# An antibody Fv against the ATP synthase epsilon chain

A methionine in a loop of the target sits among side chains from both halves of the antibody. The target is the epsilon chain of ATP synthase from Leptotrichiaceae, possibly a single domain of it, and the binder is an Fv made of a VH and a VL chain. The structures and binding effects described here may look convincing, but all are predictions and none has been measured.

Target sequence: MAKSFNIEAITPSGVTFSTTAEFLKLRTVNGDIGIMADHMPLVTELSYGEMIVKQEKGEEVRYYIDGGFMEVNKERVLILGDEIIESSQIDIERAQREKEVEESKLSKLKEEEDIARANKKIQENLMKIKIGSR

Starting design: VH: EVQLVESGGGLVQPGRSLRLSCTTSGFTFSKYVMSWFRQAPGKGLEWVGFINLKKFGGTAEYAAFVKGRFTISRDDSRSIAYLQMTSLKPEDTAVYYCSREINGQFLADYWGQGTLVTVSS VL: DILMTQTPLSLSVTPGQPASISCKSSQSFPEEVGGFNLYWYLQKPGQSPQLLIYEVSKRFSGVPERFSGSGSGTDFTLKIRRVEAEDVGVYYCMQAIFFPPTFGQGTKVEIK

A model of the two together, with the target as the first chain:
């Protein structure tokens, strides 16, 4: 039985969830990280990607997160993001449509910054599809 | 080339203070957590503490045996980390090393050569 | 604090022979969390520590292939497939996931 810790995930719309977990896995801008109870204190910027929360009874819940910040301290883990969506709530069809819109733009774009932005949006929607589809 | 150079060590009497500097080059200092370690003569390695990126508040964490006596700070404009030591004890005698760590990974990949602090009457 | 126990504390090896160093933690590192659990450092005589292995088994840049790391749970191992004279020094395991970071006692490797 792994020791547990508190997690709170917040967006501008309010608290998305507050729970007790055995571990948390997600992507920082410097690579993937796993969090357990008594983890080293840290504050870091998050990348877009999958966030996995293993709850105390062994249930794993998966989320898409669009980046943000994470603070780990002795009291709890705080996740701040603009968009945090549980896998079951992901609108896969919208993500597919948005991906296709961005793909159609690529052949017309000439500036490196515009191409990079479109490719990032494509990858973000691919990630939503992956997470939502299991 | 990544370089870290500690300085400021020396002989001090118990109860006195000393400030160590870690002068760095060859990387973007502001993007790294800076850490301090120590090694008493003939002994193993011990973690002393770290300081976060300034964009995350520049907060620091310390090992219990130095908390309240040591303060870590950073000057990102000069790419220097500091270890301010006060109320020094004979058991603080050690070679002190600084290192950089990738934020979020706690990976101390490059270390300086160390500076010796001797606390003795 | 997490206790990291290394065995042996001292090792004398004929050049070209293998060496194995064990590191046992007082608390388990569950595999589902990933590979952020353990590091290995070498401190050559008169030098500062240098990183060999991170994330249990990944070699740092420039580290020869003869070094390999493995392990899970509480038991971790550094292996040197064929020891060379330049491998002399003290080897330390370290965990830096749980507060505070802690080192093993060190294993001194000598050439016989």
């Amino acid at each position: 039985m792994a020791k547990s810790f508190n997690i709170e995930a917040i967006t501008p719309s309010g608290v998305t969830f507050s729970t007790t977990a055995e571990f948390l896995k997600l992507r920082t801008v410097n690579g993937d990280i796993g969090i357990m109870a008594d983890h080293m204190p840290l504050v870091t910027e998050l990348s877009y990607g999958e966030m996995i929360v293993k709850q105390e009874k062994g249930e794993e819940v998966r989320y898409y997160i669009d980046g943000g910040f994470m603070e780990v301290n002795k009291e709890r883990v705080l996740i701040l993001g603009d968009e945090i969506i549980e896998s079951s709530q992901i609108d896969i069809e919208r993500a597919q449509r948005e991906k296709e819109v961005e793909e159609s733009k690529l052949s017309k774009l000439k500036e490196e910054e515009d191409i990079a932005r479109a490719n990032k949006k494509i990858q973000e929607n691919l990630m939503k599809i992956k997470i939502g589809s299991r | 080339e990544v370089q870290l150079v500690e300085s400021g060590g020396g002989l001090v009497q118990p109860g006195r203070s000393l400030r160590l500097s870690c002068t760095t080059s060859g990387f973007t200092f502001s993007k790294y957590v800076m850490s301090w370690f120590r090694q008493a003569p003939g002994k193993g390695l011990e973690w002393v503490g770290f300081i976060n990126l300034k964009k995350f508040g520049g907060t620091a964490e310390y090992a219990a045996f130095v908390k309240g006596r040591f303060t870590i700070s950073r000057d990102d404009s000069r790419s220097i980390a500091y270890l301010q030591m006060t109320s020094l004890k004979p058991e603080d005698t050690a070679v002190y090393y600084c290192s950089r760590e990738i934020n979020g990974q706690f990976l101390a990949d490059y270390w300086g050569q160390g500076t010796l602090v001797t606390v003795s009457s | 604090d997490i206790l990291m126990t290394q065995t042996p504390l001292s090792l004398s090896v004929t050049p070209g022979q293998p060496a194995s160093i064990s590191c046992k933690s007082s608390q388990s590192f569950p595999e589902e969390v990933g590979g952020f659990n353990l590091y290995w450092y070498l401190q050559k005589p008169g030098q500062s520590p240098q990183l060999l292995i991170y994330e249990v088994s990944k070699r740092f840049s420039g580290v020869p292939e003869r070094f390999s790391g493995s392990g899970s749970g509480t038991d971790f191992t550094l292996k040197i497939r064929r020891v060379e004279a330049e491998d002399v020094g003290v080897y330390y395991c370290m965990q830096a996931i749980f507060f505070p970071p802690t080192f093993g006692q060190g294993t001194k490797v000598e050439i016989k």

Numbering runs sequentially along each chain and follows no antibody scheme. Binder residues carry the prefix VH or VL, and residues without a prefix belong to the target.

The methionine is M40. In the starting model, VH F50, VH F106, VL F99 and VL P101 pack against it, while the VL backbone forms hydrogen bonds with the backbone of D38 and M40. CDR-H2 covers the strand from V43 to E45, CDR-H3 reaches the loop residue N30, and CDR-L1 lies over F23, M36 and their neighbors. At each step, a script makes one or two substitutions in the working design, the best found so far, and the variant is compared with it.

## The N30 loop and the surroundings of M40

Step 1, VH Q105S in CDR-H3, is computed to be unfavorable. The glutamine forms a hydrogen bond with the backbone of N30, whereas the serine makes no lasting contact with the target. VH F106 also loses its packing against H39. Serine can form hydrogen bonds too, but it is probably too short to bridge this gap, and the working design keeps glutamine.

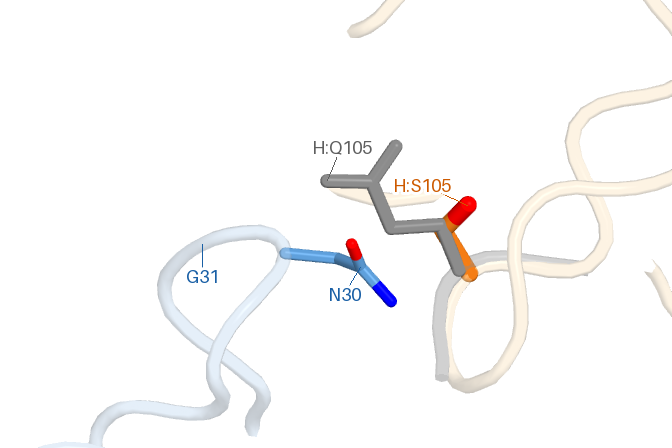
VH Q105S is shown near N30 and G31, with the old side chain in gray, the new one in orange and target residues in blue. Here and below, any dashes link polar atoms that lie close in one sampled model; a bond that most other predictions lack is treated as absent in the text.

In step 2, VH F50W + VL F98Y is computed to be strongly unfavorable. Before the change, VH F50 in CDR-H2 rests on M40, and VL F98 in CDR-L3 lies against M36 and D38. Afterward the complex cannot be modelled reliably, so there are no new contacts to examine. Both side chains grow, and this step alone cannot say which is responsible. The pair is dropped.

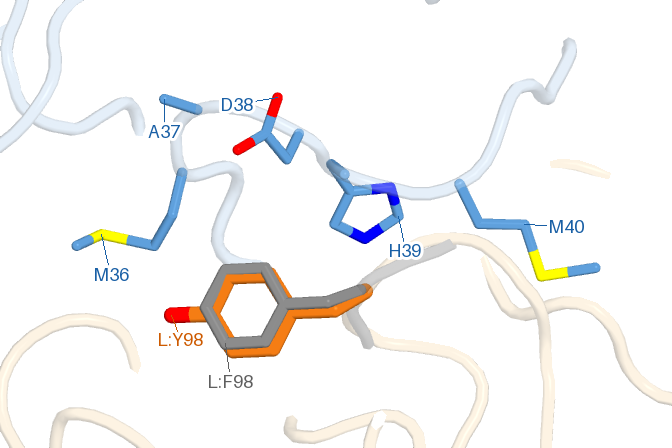
VL F98Y is shown beside the target loop from M36 to M40.

Step 3 makes VL F98Y alone, which is computed to be neutral. Tyrosine covers M36 and D38 as phenylalanine does. Nearby, VL I97 gains a contact with M36 and VH F106 loses the one with H39. The working design is unchanged, but the result points to VH F50W as the likely problem in step 2. The larger ring system of tryptophan may not fit among the side chains around M40.

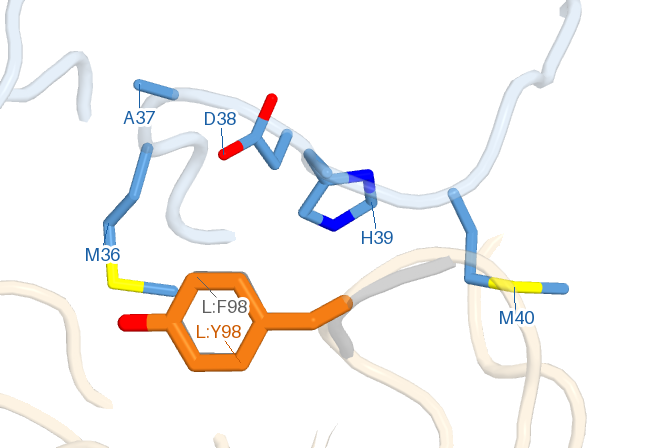
VL F98Y is shown with M36, A37, D38, H39 and M40.

For step 4, VH N103I + VH F106W, the effect is computed to be strongly unfavorable. VH N103 bonds to N30 through its backbone, forms hydrogen bonds with the V43 backbone and with T44, and packs against T44. VH F106 touches H39, M40 and L42. The variant has no dependable binding geometry. Isoleucine lacks the amide of asparagine and tryptophan needs more room than phenylalanine, so either could be the cause. Neither is kept.

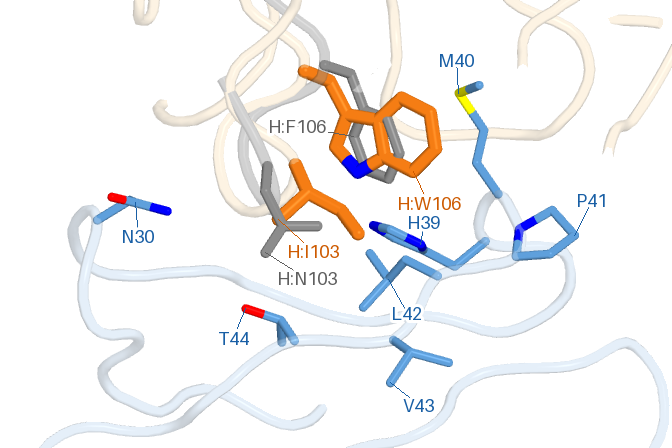
VH N103I + VH F106W is shown with N30 and the stretch from H39 to T44.

VH F106Y, in step 5, is computed to be unfavorable. The tyrosine retains H39, M40 and L42, reaches I33, and adds a hydrogen bond to H39, so the contacts do not explain the loss. One possibility is that a hydroxyl in these largely nonpolar surroundings gives up more in contact with water than it recovers from the target. Phenylalanine stays.

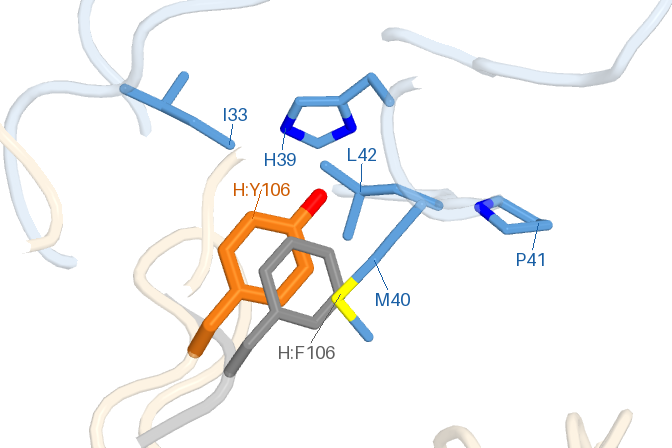
VH F106Y is shown among I33, H39, M40, P41 and L42.

## From M36 to the V43 strand

Step 6, VL P30L in CDR-L1, is computed to be favorable. Both proline and leucine pack against M36. Elsewhere, VH N103 loses its hydrogen bond to T44 and VH F106 loses contact with H39, so no new interaction accounts for the gain. Leucine may fit the methionine more closely, or removing the proline ring may let the loop relax. VL L30 enters the working design.

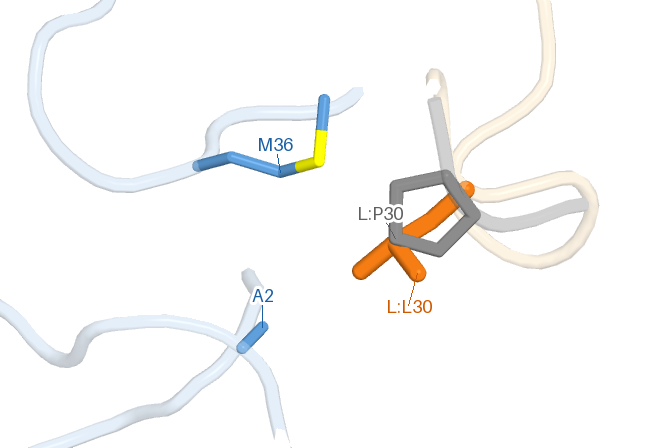
VL P30L is shown near A2 and M36.

Step 7 repeats VH F106Y in this new background, where it is computed to be strongly unfavorable. Either ring packs against M40 and L42, and the tyrosine now forms a hydrogen bond with the backbone of P41. The hydroxyl has thus found two different partners without a predicted benefit from either, which suggests that the site suits a purely nonpolar ring. The substitution is again set aside.

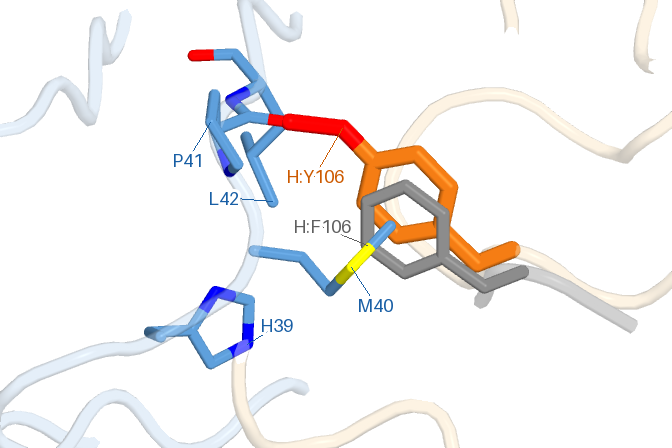
VH F106Y is shown with H39, M40, P41 and L42.

The pair in step 8, VH F56Y + VL L30V, is computed to be neutral. VH F56 in CDR-H2 by now covers V43, T44, E45 and F69, and tyrosine covers the same residues. Valine likewise preserves the contact of VL L30 with M36. Both positions appear to accept a related side chain, although opposing effects could cancel. The working design takes neither.

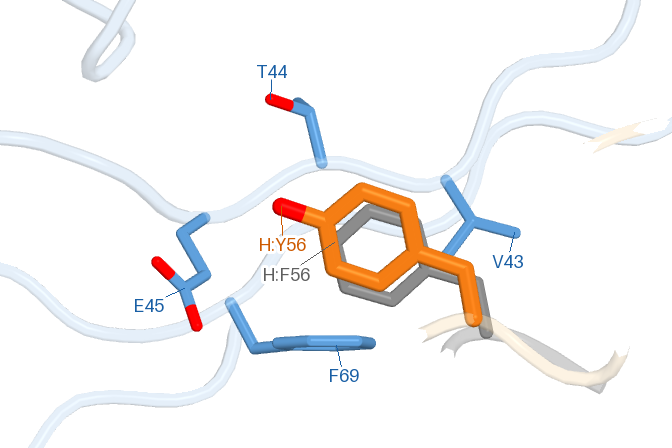
VH F56Y is shown against V43, T44, E45 and F69.

In step 9, VH N103Q + VH Q105G is computed to be strongly unfavorable. The original residues tie CDR-H3 to N30, and VH N103 also bonds to the V43 backbone. With both replaced, the Fv cannot be placed on the target with confidence. Glutamine carries the amide one carbon farther out, which may spoil its alignment, while glycine removes a side chain and loosens the loop. Their effects cannot be separated, and both are discarded.

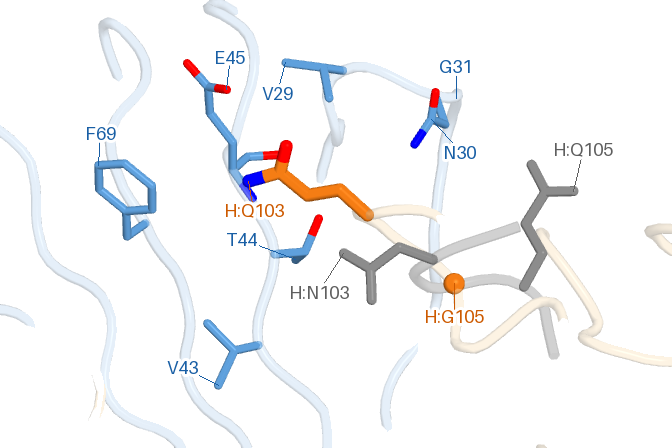
VH N103Q + VH Q105G is shown between the segments V29 to G31 and V43 to E45, with F69 nearby.

## CDR-L3 along the M40 loop

Step 10, VL I97L + VL F99Y, is computed to be favorable. Both positions keep their backbone-to-backbone hydrogen bonds, VL 97 with M40 and VL 99 with D38. The tyrosine packs against M40 and P41 just as the phenylalanine does, the leucine adds contact with H39, and VL F36 gains contact with I33. Slightly better packing around a preserved backbone pairing is a plausible explanation, but neither substitution can be credited alone. Both join the working design.

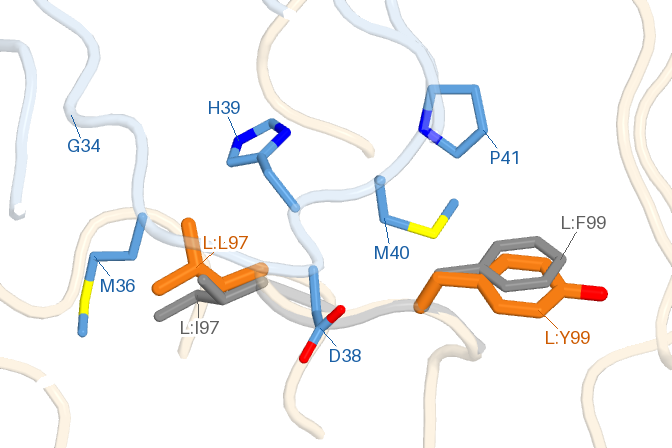
VL I97L + VL F99Y is shown with G34, M36 and the loop from D38 to P41.

VL L97T follows in step 11 and is computed to be neutral. Threonine keeps the backbone bond to M40 but gives up H39, and VL F36 loses I33. These are the very contacts gained in step 10, so they seem not to be essential to that improvement. Leucine remains in place.

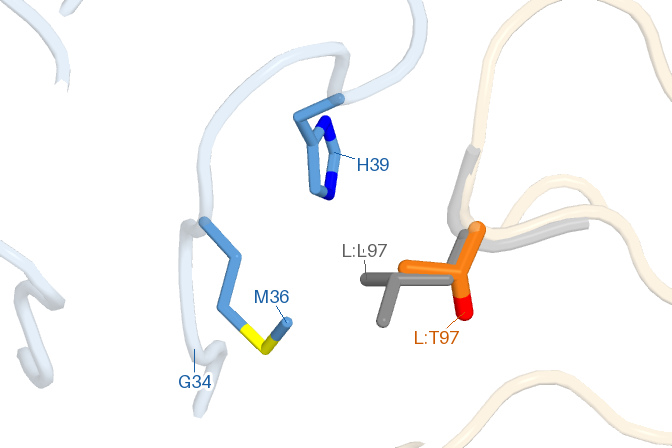
VL L97T is shown near G34, M36 and H39.

With VH F106Y + VL L97N, step 12 is computed to be strongly unfavorable. In the working design, VH F106 packs against M40 and L42, while VL L97 touches H39 and pairs with the M40 backbone. The variant yields no trustworthy model of the complex. Since VH F106Y has already been costly on its own, the result says little about asparagine at VL 97. Neither is carried forward.

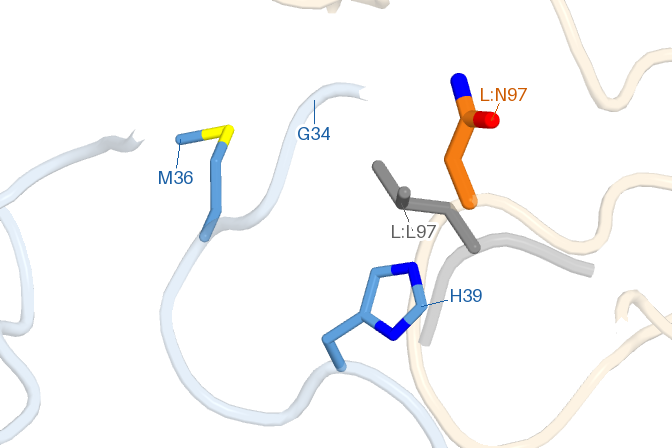
VL L97N is shown with G34, M36 and H39.

## CDR-H3 and CDR-H2 beside the V43 strand

Step 13, VH N103K, is computed to be strongly unfavorable. Asparagine links N30 with the backbone of V43, and with lysine no reliable arrangement of the complex emerges. This time the position is changed alone. Together with the isoleucine and glutamine variants, the result suggests a need for a short, uncharged amide that fits between the loop and the strand. Asparagine is retained.

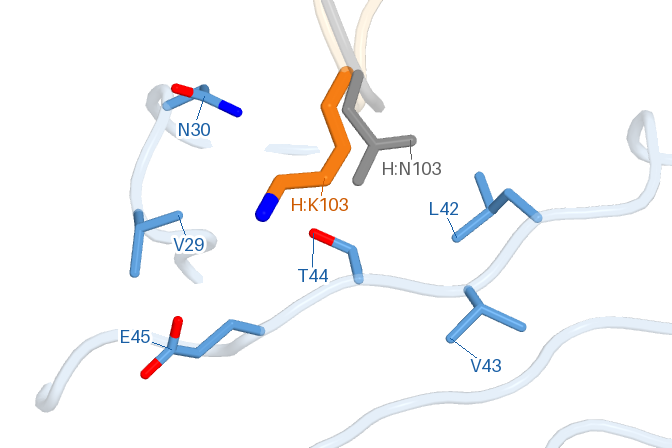
VH N103K is shown with V29, N30 and the strand from L42 to E45.

In step 14, VH E101M in CDR-H3 is computed to be favorable. Neither glutamate nor methionine makes steady contact with the target. The new contacts appear in CDR-L1, where VL L30 reaches A2 and F23, and VL F36 reaches K25. The effect is presumably indirect: replacing a charge with a flexible nonpolar side chain may settle CDR-H3 and adjust how the Fv sits. VH M101 becomes part of the working design.

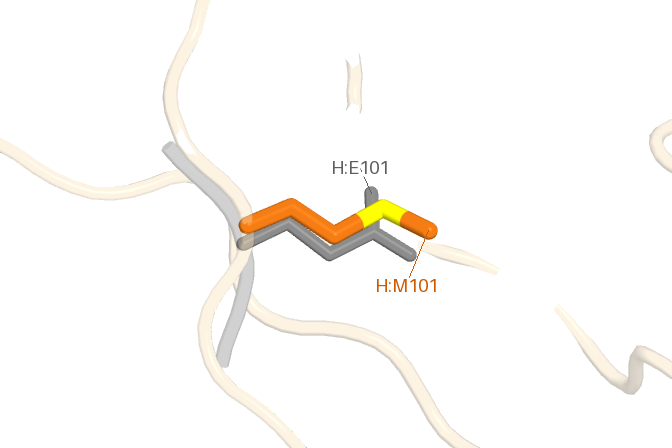
VH E101M is shown with no target residue close enough to be drawn.

Step 15, VH F56I, is computed to be unfavorable. Phenylalanine spans V43, T44, E45 and F69, but isoleucine reaches only V43. Given that tyrosine keeps the whole patch in step 8, the breadth of an aromatic ring probably matters more here than hydrophobicity alone. The working design keeps phenylalanine.

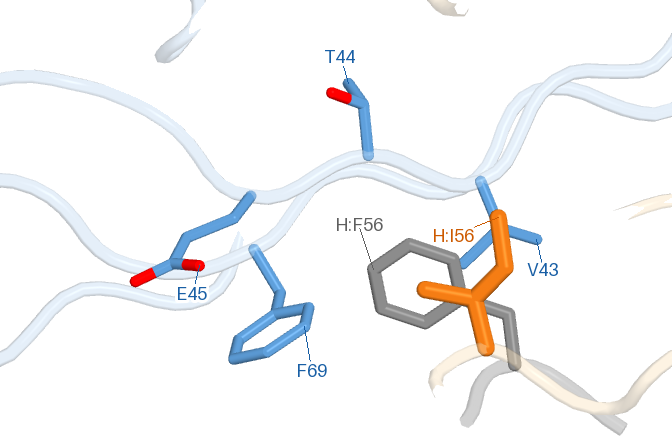
VH F56I is shown beside V43, T44, E45 and F69.

## The interface as a whole

The best design overall is the one from step 14, carrying VH E101M + VL P30L + VL I97L + VL F99Y. It is computed to be far more favorable than the starting design, and its interface is modelled with confidence.

Final design: VH: EVQLVESGGGLVQPGRSLRLSCTTSGFTFSKYVMSWFRQAPGKGLEWVGFINLKKFGGTAEYAAFVKGRFTISRDDSRSIAYLQMTSLKPEDTAVYYCSRMINGQFLADYWGQGTLVTVSS VL: DILMTQTPLSLSVTPGQPASISCKSSQSFLEEVGGFNLYWYLQKPGQSPQLLIYEVSKRFSGVPERFSGSGSGTDFTLKIRRVEAEDVGVYYCMQALFYPPTFGQGTKVEIK

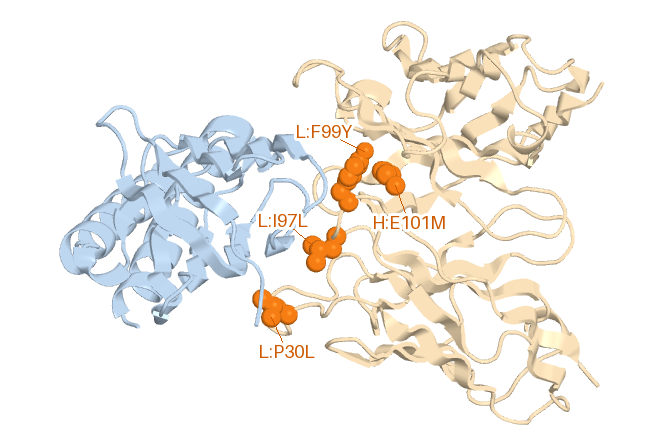
The whole final complex is shown with the target in pale blue, the binder in pale orange and the side chains that differ from the start as orange spheres.

The predictions favor a close, largely nonpolar enclosure for M40, with phenylalanine at VH 50 and VH 106, and with VL Y99 and VL P101 completing it. They favor a CDR-L3 that pairs with the backbone of D38 and M40, while allowing leucine or threonine at VL 97 and either phenylalanine or tyrosine at VL 98. Toward N30 and V43, they favor amides of the right reach: asparagine at VH 103 and glutamine at VH 105.

Around this core, the models prefer an aromatic ring at VH 56 over V43 and F69, an aliphatic side chain such as leucine at VL 30 against M36, and methionine over glutamate at VH 101. They argue against tyrosine at VH 106 even when it adds a hydrogen bond, against lysine at VH 103, against shortening VH 105 or VH 56, and, less directly, against tryptophan at VH 50.